# A two-helix minibinder against a Lactobacillus penicillinase repressor

The starting design is a 69-residue minibinder that lays two helices against the penicillinase repressor of an unclassified Lactobacillus. Every structure and outcome here is a model's prediction, plausible but unverified by experiment.

Target: MKKLTNGEEEVMIVLWESDKPLSSKGIVDVDTSLKQTVVQSVLRRLLKKGFIKTSGIAYSGPSITREYEPLISEEDYFSNIIPKSALKKVVNNFITNDENEEDLKELYQIFKDKLIEKDQSK

Starting design: SLREVLERLADKYQRQAAAALERVRRAQRRAGEEPSEERREAVRRARREFRRIALKWQGVLDALEALSQ

Predicted starting complex, target first:
């Protein structure tokens, strides 16, 4: 499973945090930093990659609404993107240095910039 | 078998830990961008959840190691 772009992850996070399927407008309503045309393009790519599906038919009433829901869970995605060995190192460090609660931000940055790229690079 | 049960739990907790770590990162980013008590509480809540899962995963891994001895 390949890592999604930042824009693709942002849309997936909205869908994963939602208890229900959302339309492109519904996604923008949740994350107002996103533009609807960008979201629509991202949704098309996520459909093609198999990360989401349409949740049903659009009715012909005054509006036609297509809604989306995840096919790939948050747990499955991140467990695939973060190597097990790297995650173990973060966990061991966290457990060992429990009193450093504010350091999780720093540890995650180190993990993202050094361990993930190192494990995912050729 | 007990080993098979522990292996399934280890996989489950690894998946949960990966997601929980990312939830901590998101909460920290949001609190850094727009600080508030609500956002600081969200960071504390996410960290507690990650800690809970991390301890379970480590415990299962320790049990698996003991079975291999």
């Amino acid at each position: 499973m390949k890592k999604l772009t930042n824009g693709e992850e942002e849309v997936m996070i909205v869908l994963w945090e939602s208890d229900k399927p959302l339309s492109s407008k519904g996604i923008v309503d949740v994350d107002t930093s996103l533009k609807q045309t960008v979201v629509q393009s991202v949704l098309r790519r996520l459909l093609k990659k198999g990360f989401i599906k349409t949740s049903g038919i659009a009715y012909s009433g005054p509006s036609i609404t297509r809604e989306y829901e995840p096919l790939i869970s948050e747990e499955d995605y991140f467990s695939n993107i973060i190597p097990k060995s790297a995650l173990k190192k973060v966990v061991n460090n966290f457990i060992t240095n429990d009193e450093n609660e504010e350091d999780l931000k720093e540890l995650y940055q180190i993990f993202k910039d050094k361990l993930i790229e190192k494990d995912q690079s050729k | 078998s007990l080993r098979e049960v522990l292996e399934r739990l280890a996989d489950k907790y690894q998946r949960q830990a990966a997601a929980a770590l990312e939830r901590v990162r998101r909460a920290q980013r949001r609190a850094g961008e727009e600080p508030s008590e609500e956002r600081r509480e969200a960071v504390r809540r996410a960290r507690r959840e990650f800690r809970r899962i991390a301890l379970k995963w480590q415990g299962v891994l320790d049990a698996l190691e003991a079975l291999s001895q």

On the binder's first helix, Arg15, Arg23, Arg26 and Arg30 form salt bridges with an acidic patch made of target Glu17, Glu74 and Asp76. On the second, Phe50, Ala54, Leu55 and Trp57 cover a hydrophobic stretch that includes target Leu87, Val91, Phe94 and Ile95. This is the first working design, and each trial is judged against the working design of the moment.

## Arg26Gln, Arg47Asn, Phe50Met and Leu55His

Binder Arg26 pairs with target Glu17 and Glu74 and touches Ile13. Arg47 lies against target Phe94, Phe50 against Val91 and Phe94, and Leu55 against Ile95. The variant behaves in the model as a severely compromised binder, with no reliable pose. Lost charge pairing and poorer hydrophobic cover could both contribute.

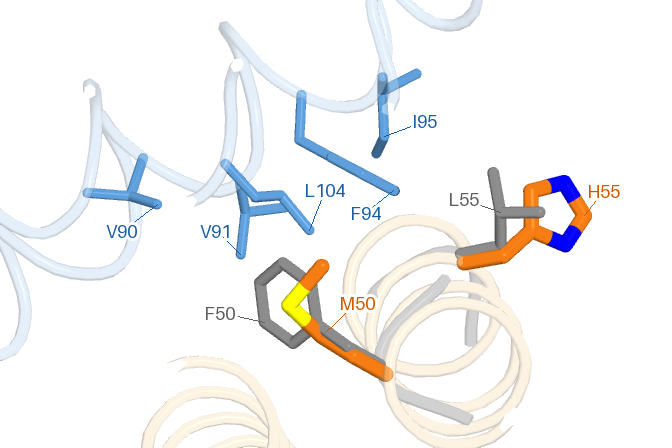
Leu55His and Phe50Met overlaid on the earlier pose near target Val91, Phe94 and Ile95, with old side chains gray, new ones orange and target residues blue. Throughout, dashed lines are the polar contacts of just the one model drawn; the description keeps to bonds found in a majority of the models.

## Arg15Leu and Phe50Leu

Binder Arg15 bridges to target Asp76 and rests on Glu75 and Ser79, while Phe50 covers Val91 and Phe94. The predicted effect on binding is a reduction, and the docking becomes uncertain. Leucine offers neither the charge nor the aromatic face, and either loss might matter.

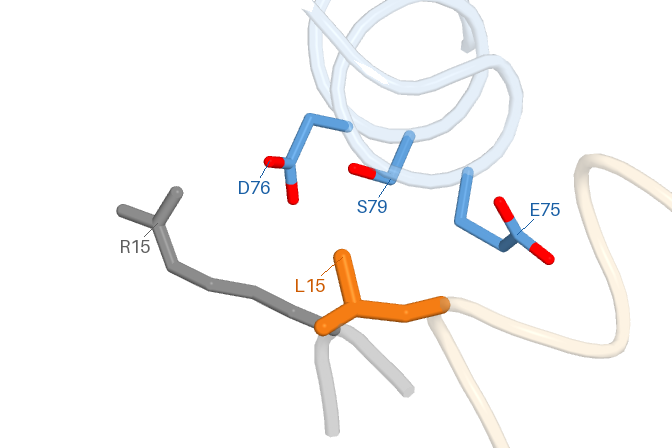
Arg15Leu beside target Glu75, Asp76 and Ser79.

## Arg26Asn and Phe50Trp

These mutations replace the arginine that links target Glu17 and Glu74 and the ring that sits on target Val91 and Phe94. Per the model, they probably impair recognition badly. No convincing complex emerges. Asparagine cannot make the salt bridges, and tryptophan may be too bulky.

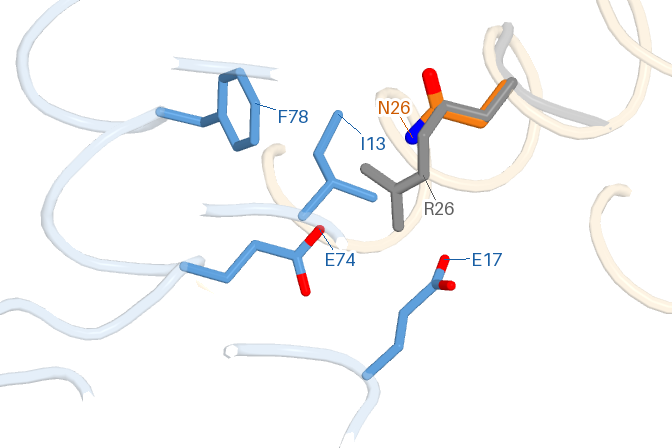
Arg26Asn overlaid on the earlier pose, near target Ile13, Glu17 and Glu74.

## Gln14Asp

Binder Gln14 packs against target Lys84. Next to the working design, the variant is predicted to bind far worse, and the model cannot place it reliably. One might expect a lysine to welcome an acid, but aspartate is short and a poor helix former, which may matter more.

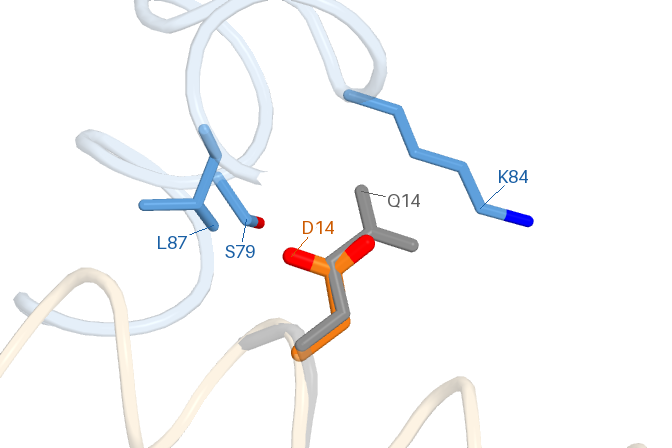
Gln14Asp overlaid on the earlier pose, near target Ser79, Lys84 and Leu87.

## Glu22Tyr and Gln58Met

Binder Glu22 lies against target Phe78 and hydrogen-bonds to Tyr108, and Gln58 touches target Ile95. This pair tends to leave predicted binding about where it was, and is not kept.

The pose shifts, however. Tyr22 hydrogen-bonds to target Glu9 and packs on Ile13 and Phe78, while Met58 adds target Val91. Binder Arg26 and Arg30 lose their salt bridges, and Arg26 and Arg29 take up target Glu10 instead. Gains and losses seem to cancel.

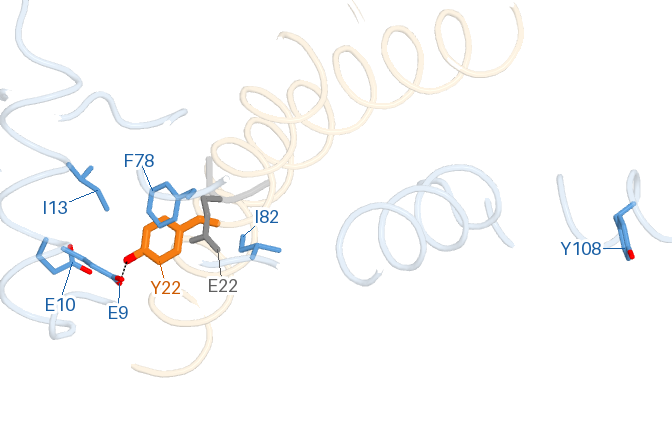
Glu22Tyr among target Glu9, Ile13, Phe78 and Tyr108.

## Arg25Tyr and Leu55Ile

Binder Arg25 rests on target Tyr108, and Leu55 on target Ile95. The mutations make the modelled interaction stronger, and both enter the working design. Tyr25 still packs on Tyr108, whereas Ile55 only grazes Ile95. An uncharged ring may suit the target tyrosine better, though either mutation could be responsible.

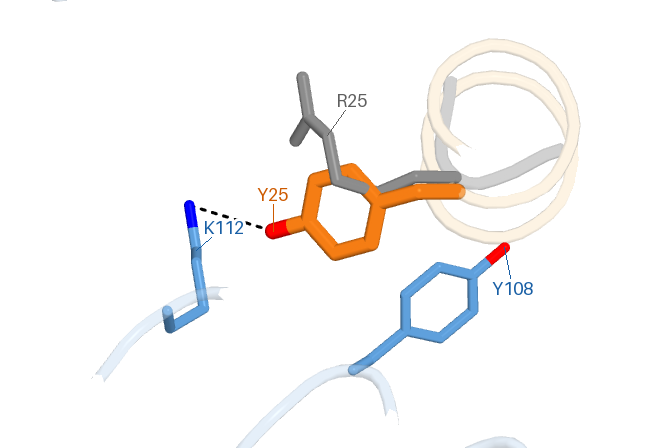
Arg25Tyr beside target Tyr108 and Lys112.

## Tyr25Ile

The newly placed Tyr25 leans on target Tyr108. With isoleucine there, the variant behaves as an improved binder in the model and is carried forward. The partner is still Tyr108, so the contacts alone do not explain the gain. A compact hydrophobe may simply fit better than a second ring.

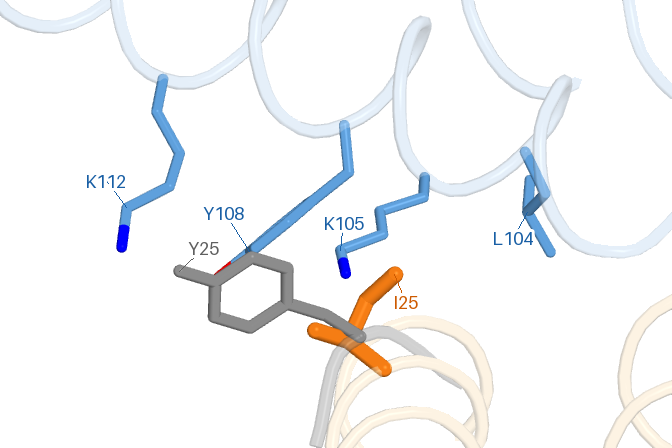
Tyr25Ile near target Leu104, Tyr108 and Lys112.

## Arg15Leu and Gln28Asn

Binder Arg15 holds target Asp76, and Gln28 now hydrogen-bonds to the backbone of target Glu101. The computed effect is a large reduction in binding, with no dependable pose. Both variants carrying Leu15 have lost ground, which suggests that the salt bridge matters, although neither tests it alone.

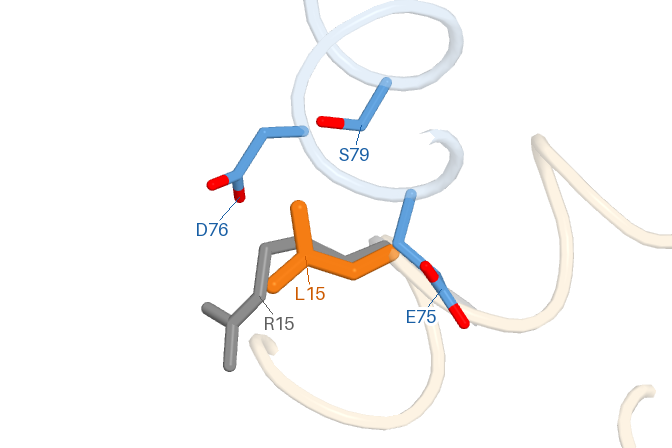
Arg15Leu with target Glu75, Asp76 and Ser79.

## Glu22Met

Binder Glu22 presses a carboxylate against target Phe78 and Tyr108. Per the model, methionine probably enhances recognition, and it joins the working design.

Met22 packs on target Phe78, Ile82 and Phe111, and binder Arg47 and Arg51 gain salt bridges to target Glu99. A flexible, nonpolar side chain presumably fills this greasy pocket without the cost of stripping water from a charge.

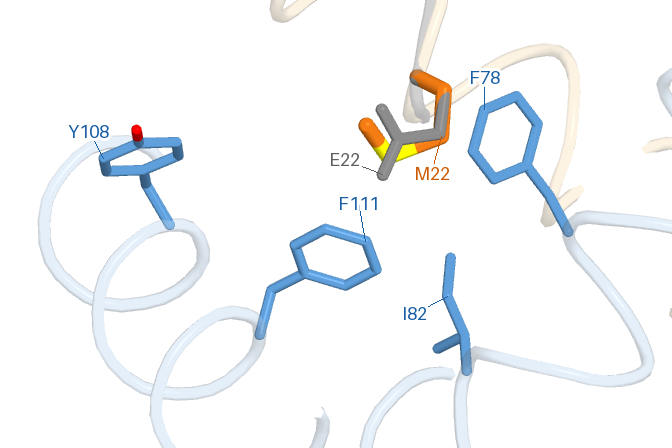
Glu22Met among target Phe78, Ile82, Tyr108 and Phe111.

## Ala19Glu, Gln28His, Phe50Leu and Leu61Val

Binder Ala19 sits against target Glu74 and Glu75. Gln28 touches target Leu104, Phe50 spans Val90, Val91 and Phe94, and Leu61 meets Lys88. The variant is expected to bind far worse than the working design.

Glu19 crowds the two target glutamates, Leu50 keeps only Phe94, and Val61 scarcely reaches Lys88. His28 adds target Glu101, but binder Arg47 loses its bridge to Glu99. Repulsion and thinner packing are the likely costs.

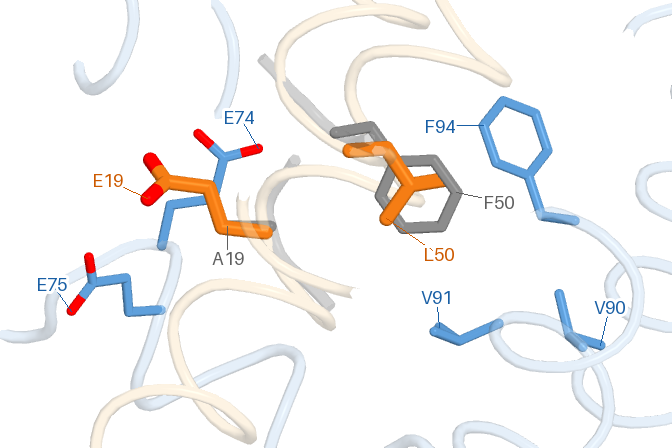
Ala19Glu and Phe50Leu with target Glu74, Glu75, Val90, Val91 and Phe94.

## Arg8Glu, Lys12Glu, Gln28Glu and Trp57Tyr

Binder Arg8 and Lys12 have no lasting target contact. Gln28 touches target Leu104, and Trp57 lies across Lys84, Leu87, Lys88 and Val91. Together the mutations tend to improve predicted binding, and all four are kept.

Glu8 and Glu12 stay clear of the target, Glu28 sits near the like charge of target Glu101, and Tyr57 retains every partner but Lys84. Binder Gln14 gains a hydrogen bond to the backbone of target Ser79, Ala17 reaches Leu87, and Arg51 pairs with Asp98. The smaller ring may let the helices settle, but no single mutation can take the credit.

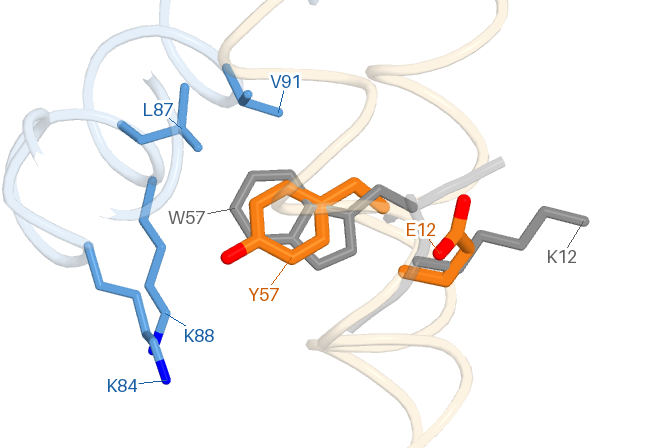
Trp57Tyr and Lys12Glu, with target Lys84, Leu87, Lys88 and Val91.

## Ala19Arg and Arg30Tyr

Binder Ala19 faces target Glu74 and Glu75, and Arg30 pairs with target Glu17. Relative to the working design, the predicted interaction is weaker. Arg19 gains a salt bridge to Glu74, but Tyr30 finds no stable partner. The new bridge may be a poor trade for the old, since binder Arg23 and Arg26 already serve Glu74.

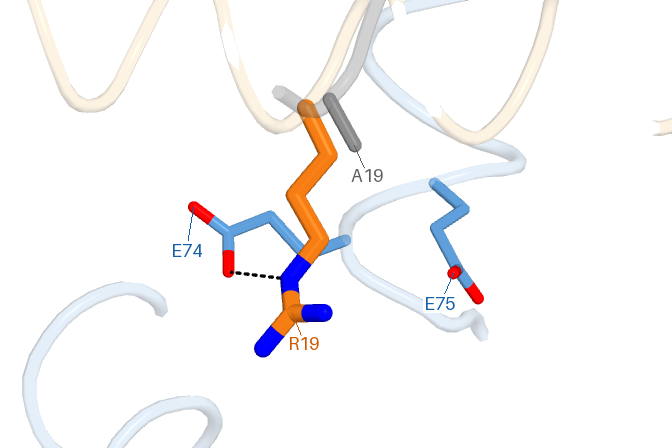
Ala19Arg beside target Glu74 and Glu75.

## Met22Tyr and Ile55Leu

Binder Met22 nestles against target Phe78 and Ile82, and Ile55 now packs on target Ile95. The variant behaves computationally as a much poorer binder.

Leu55 keeps Ile95, but Tyr22 leaves Ile82 and hydrogen-bonds to target Glu9. Binder Arg26 loses both salt bridges and Gln14 its hydrogen bond, although Arg23 picks up target Glu17. The tyrosine probably pulls the first helix out of position.

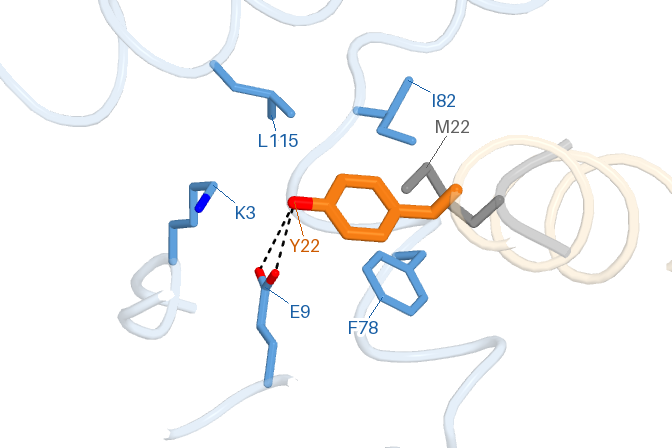
Met22Tyr near target Glu9, Phe78 and Ile82.

## Gln14Glu, Ala19Arg, Arg51Glu and Gln58Lys

Binder Gln14 hydrogen-bonds to target Ser79, and Ala19 touches Glu74 and Glu75. Arg51 pairs with target Asp98 and Glu99, and Gln58 hydrogen-bonds to Asn92. The predicted effect is a steep drop in binding, and the pose is left unresolved. Reversing the charge opposite Asp98 and Glu99 is an obvious suspect, though all four mutations alter charge.

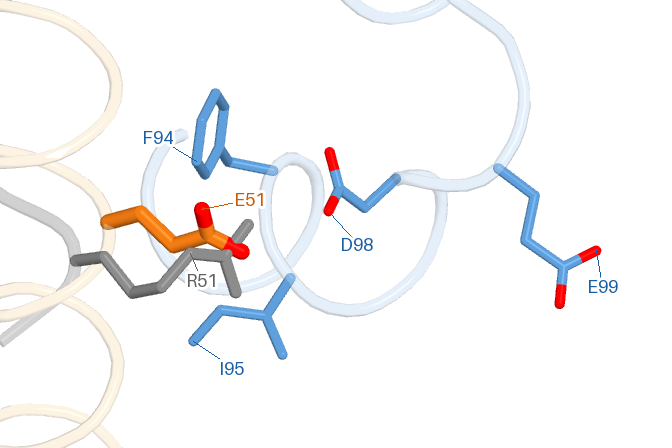
Arg51Glu near target Phe94, Asp98 and Glu99.

## Tyr13Arg and Met22Tyr

Binder Tyr13 makes no consistent contact, while Met22 fills the space by target Phe78 and Ile82. Per the model, the pair probably impairs recognition severely.

Arg13 also stays off the target. Tyr22 again reaches target Glu9, and binder Arg26 and Arg30 lose their usual bridges as Arg26 and Arg29 turn to Glu10. A similar rearrangement broke even when tyrosine replaced glutamate, so methionine's packing probably leaves more to lose.

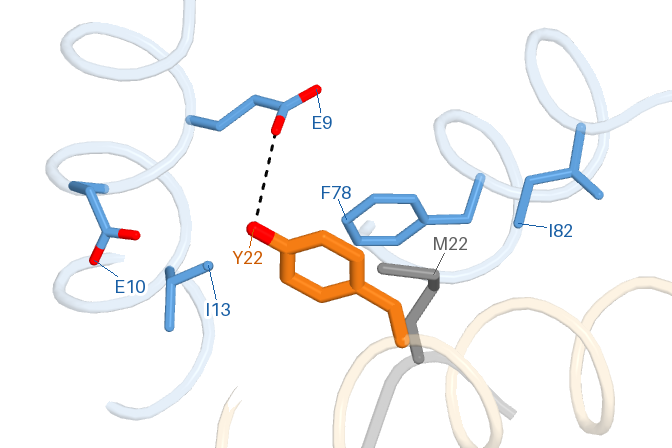
Met22Tyr among target Glu9, Glu10, Phe78 and Ile82.

## Arg15Glu, Ala17Pro, Phe50Tyr and Arg51Ser

Binder Arg15 and Arg51 pair with target acids, Ala17 touches target Leu87, and Phe50 covers Val90, Val91 and Phe94. The variant is predicted to bind far worse, with no trustworthy placement. Glu15 would face target Asp76, proline disrupts helices, Tyr50 brings a hydroxyl to a nonpolar patch, and Ser51 cannot form salt bridges. Any of these might suffice.

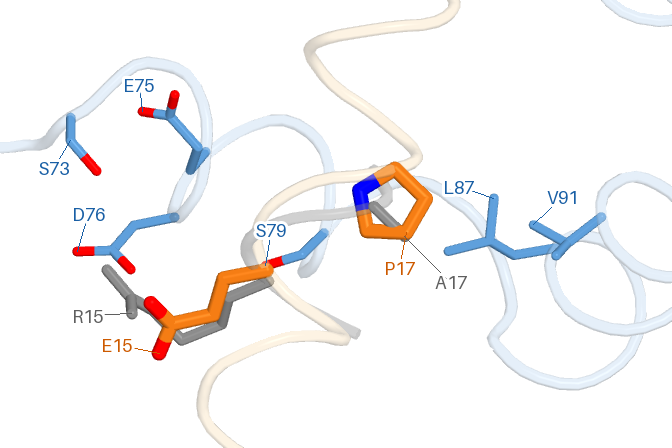
Arg15Glu and Ala17Pro with target Glu75, Asp76, Ser79 and Leu87.

## The final design

The best design carries Arg8Glu, Lys12Glu, Glu22Met, Arg25Ile, Gln28Glu, Leu55Ile and Trp57Tyr. It is predicted to bind far better than the start, with a confidently modelled interface.

Final design: SLREVLEELADEYQRQAAAALMRVIRAERRAGEEPSEERREAVRRARREFRRIAIKYQGVLDALEALSQ

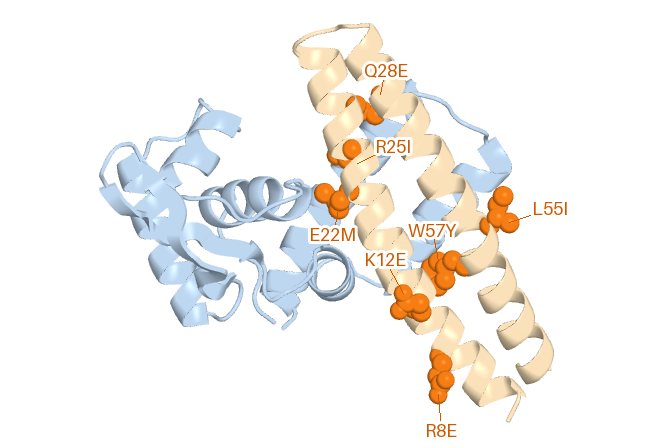
The final complex, with the target pale blue, the binder pale orange and the side chains that differ from the start as orange spheres.

## What this target wants

The predictions favor a hydrophobic center flanked by arginines. The clearest preferences, each from a single mutation, are methionine at binder position 22 against target Phe78 and Ile82, isoleucine at 25 against Tyr108, and glutamine over aspartate at 14 beside Ser79 and Lys84.

Evidence elsewhere comes from combined mutations. It favors keeping binder Phe50 over target Val90, Val91 and Phe94, with Ile55 and Tyr57 extending the cover to Ile95 and Leu87, and small Ala19 beside Glu74 and Glu75. It also favors arginines at binder 15, 26, 30, 47 and 51, facing target Glu17, Glu74, Asp76, Asp98 and Glu99.

The models argue against acids at binder 15, 19 or 51, proline within the first helix, and tyrosine in place of Met22. Added acids appear tolerable away from the interface, at 8 and 12, and even at 28 near target Glu101.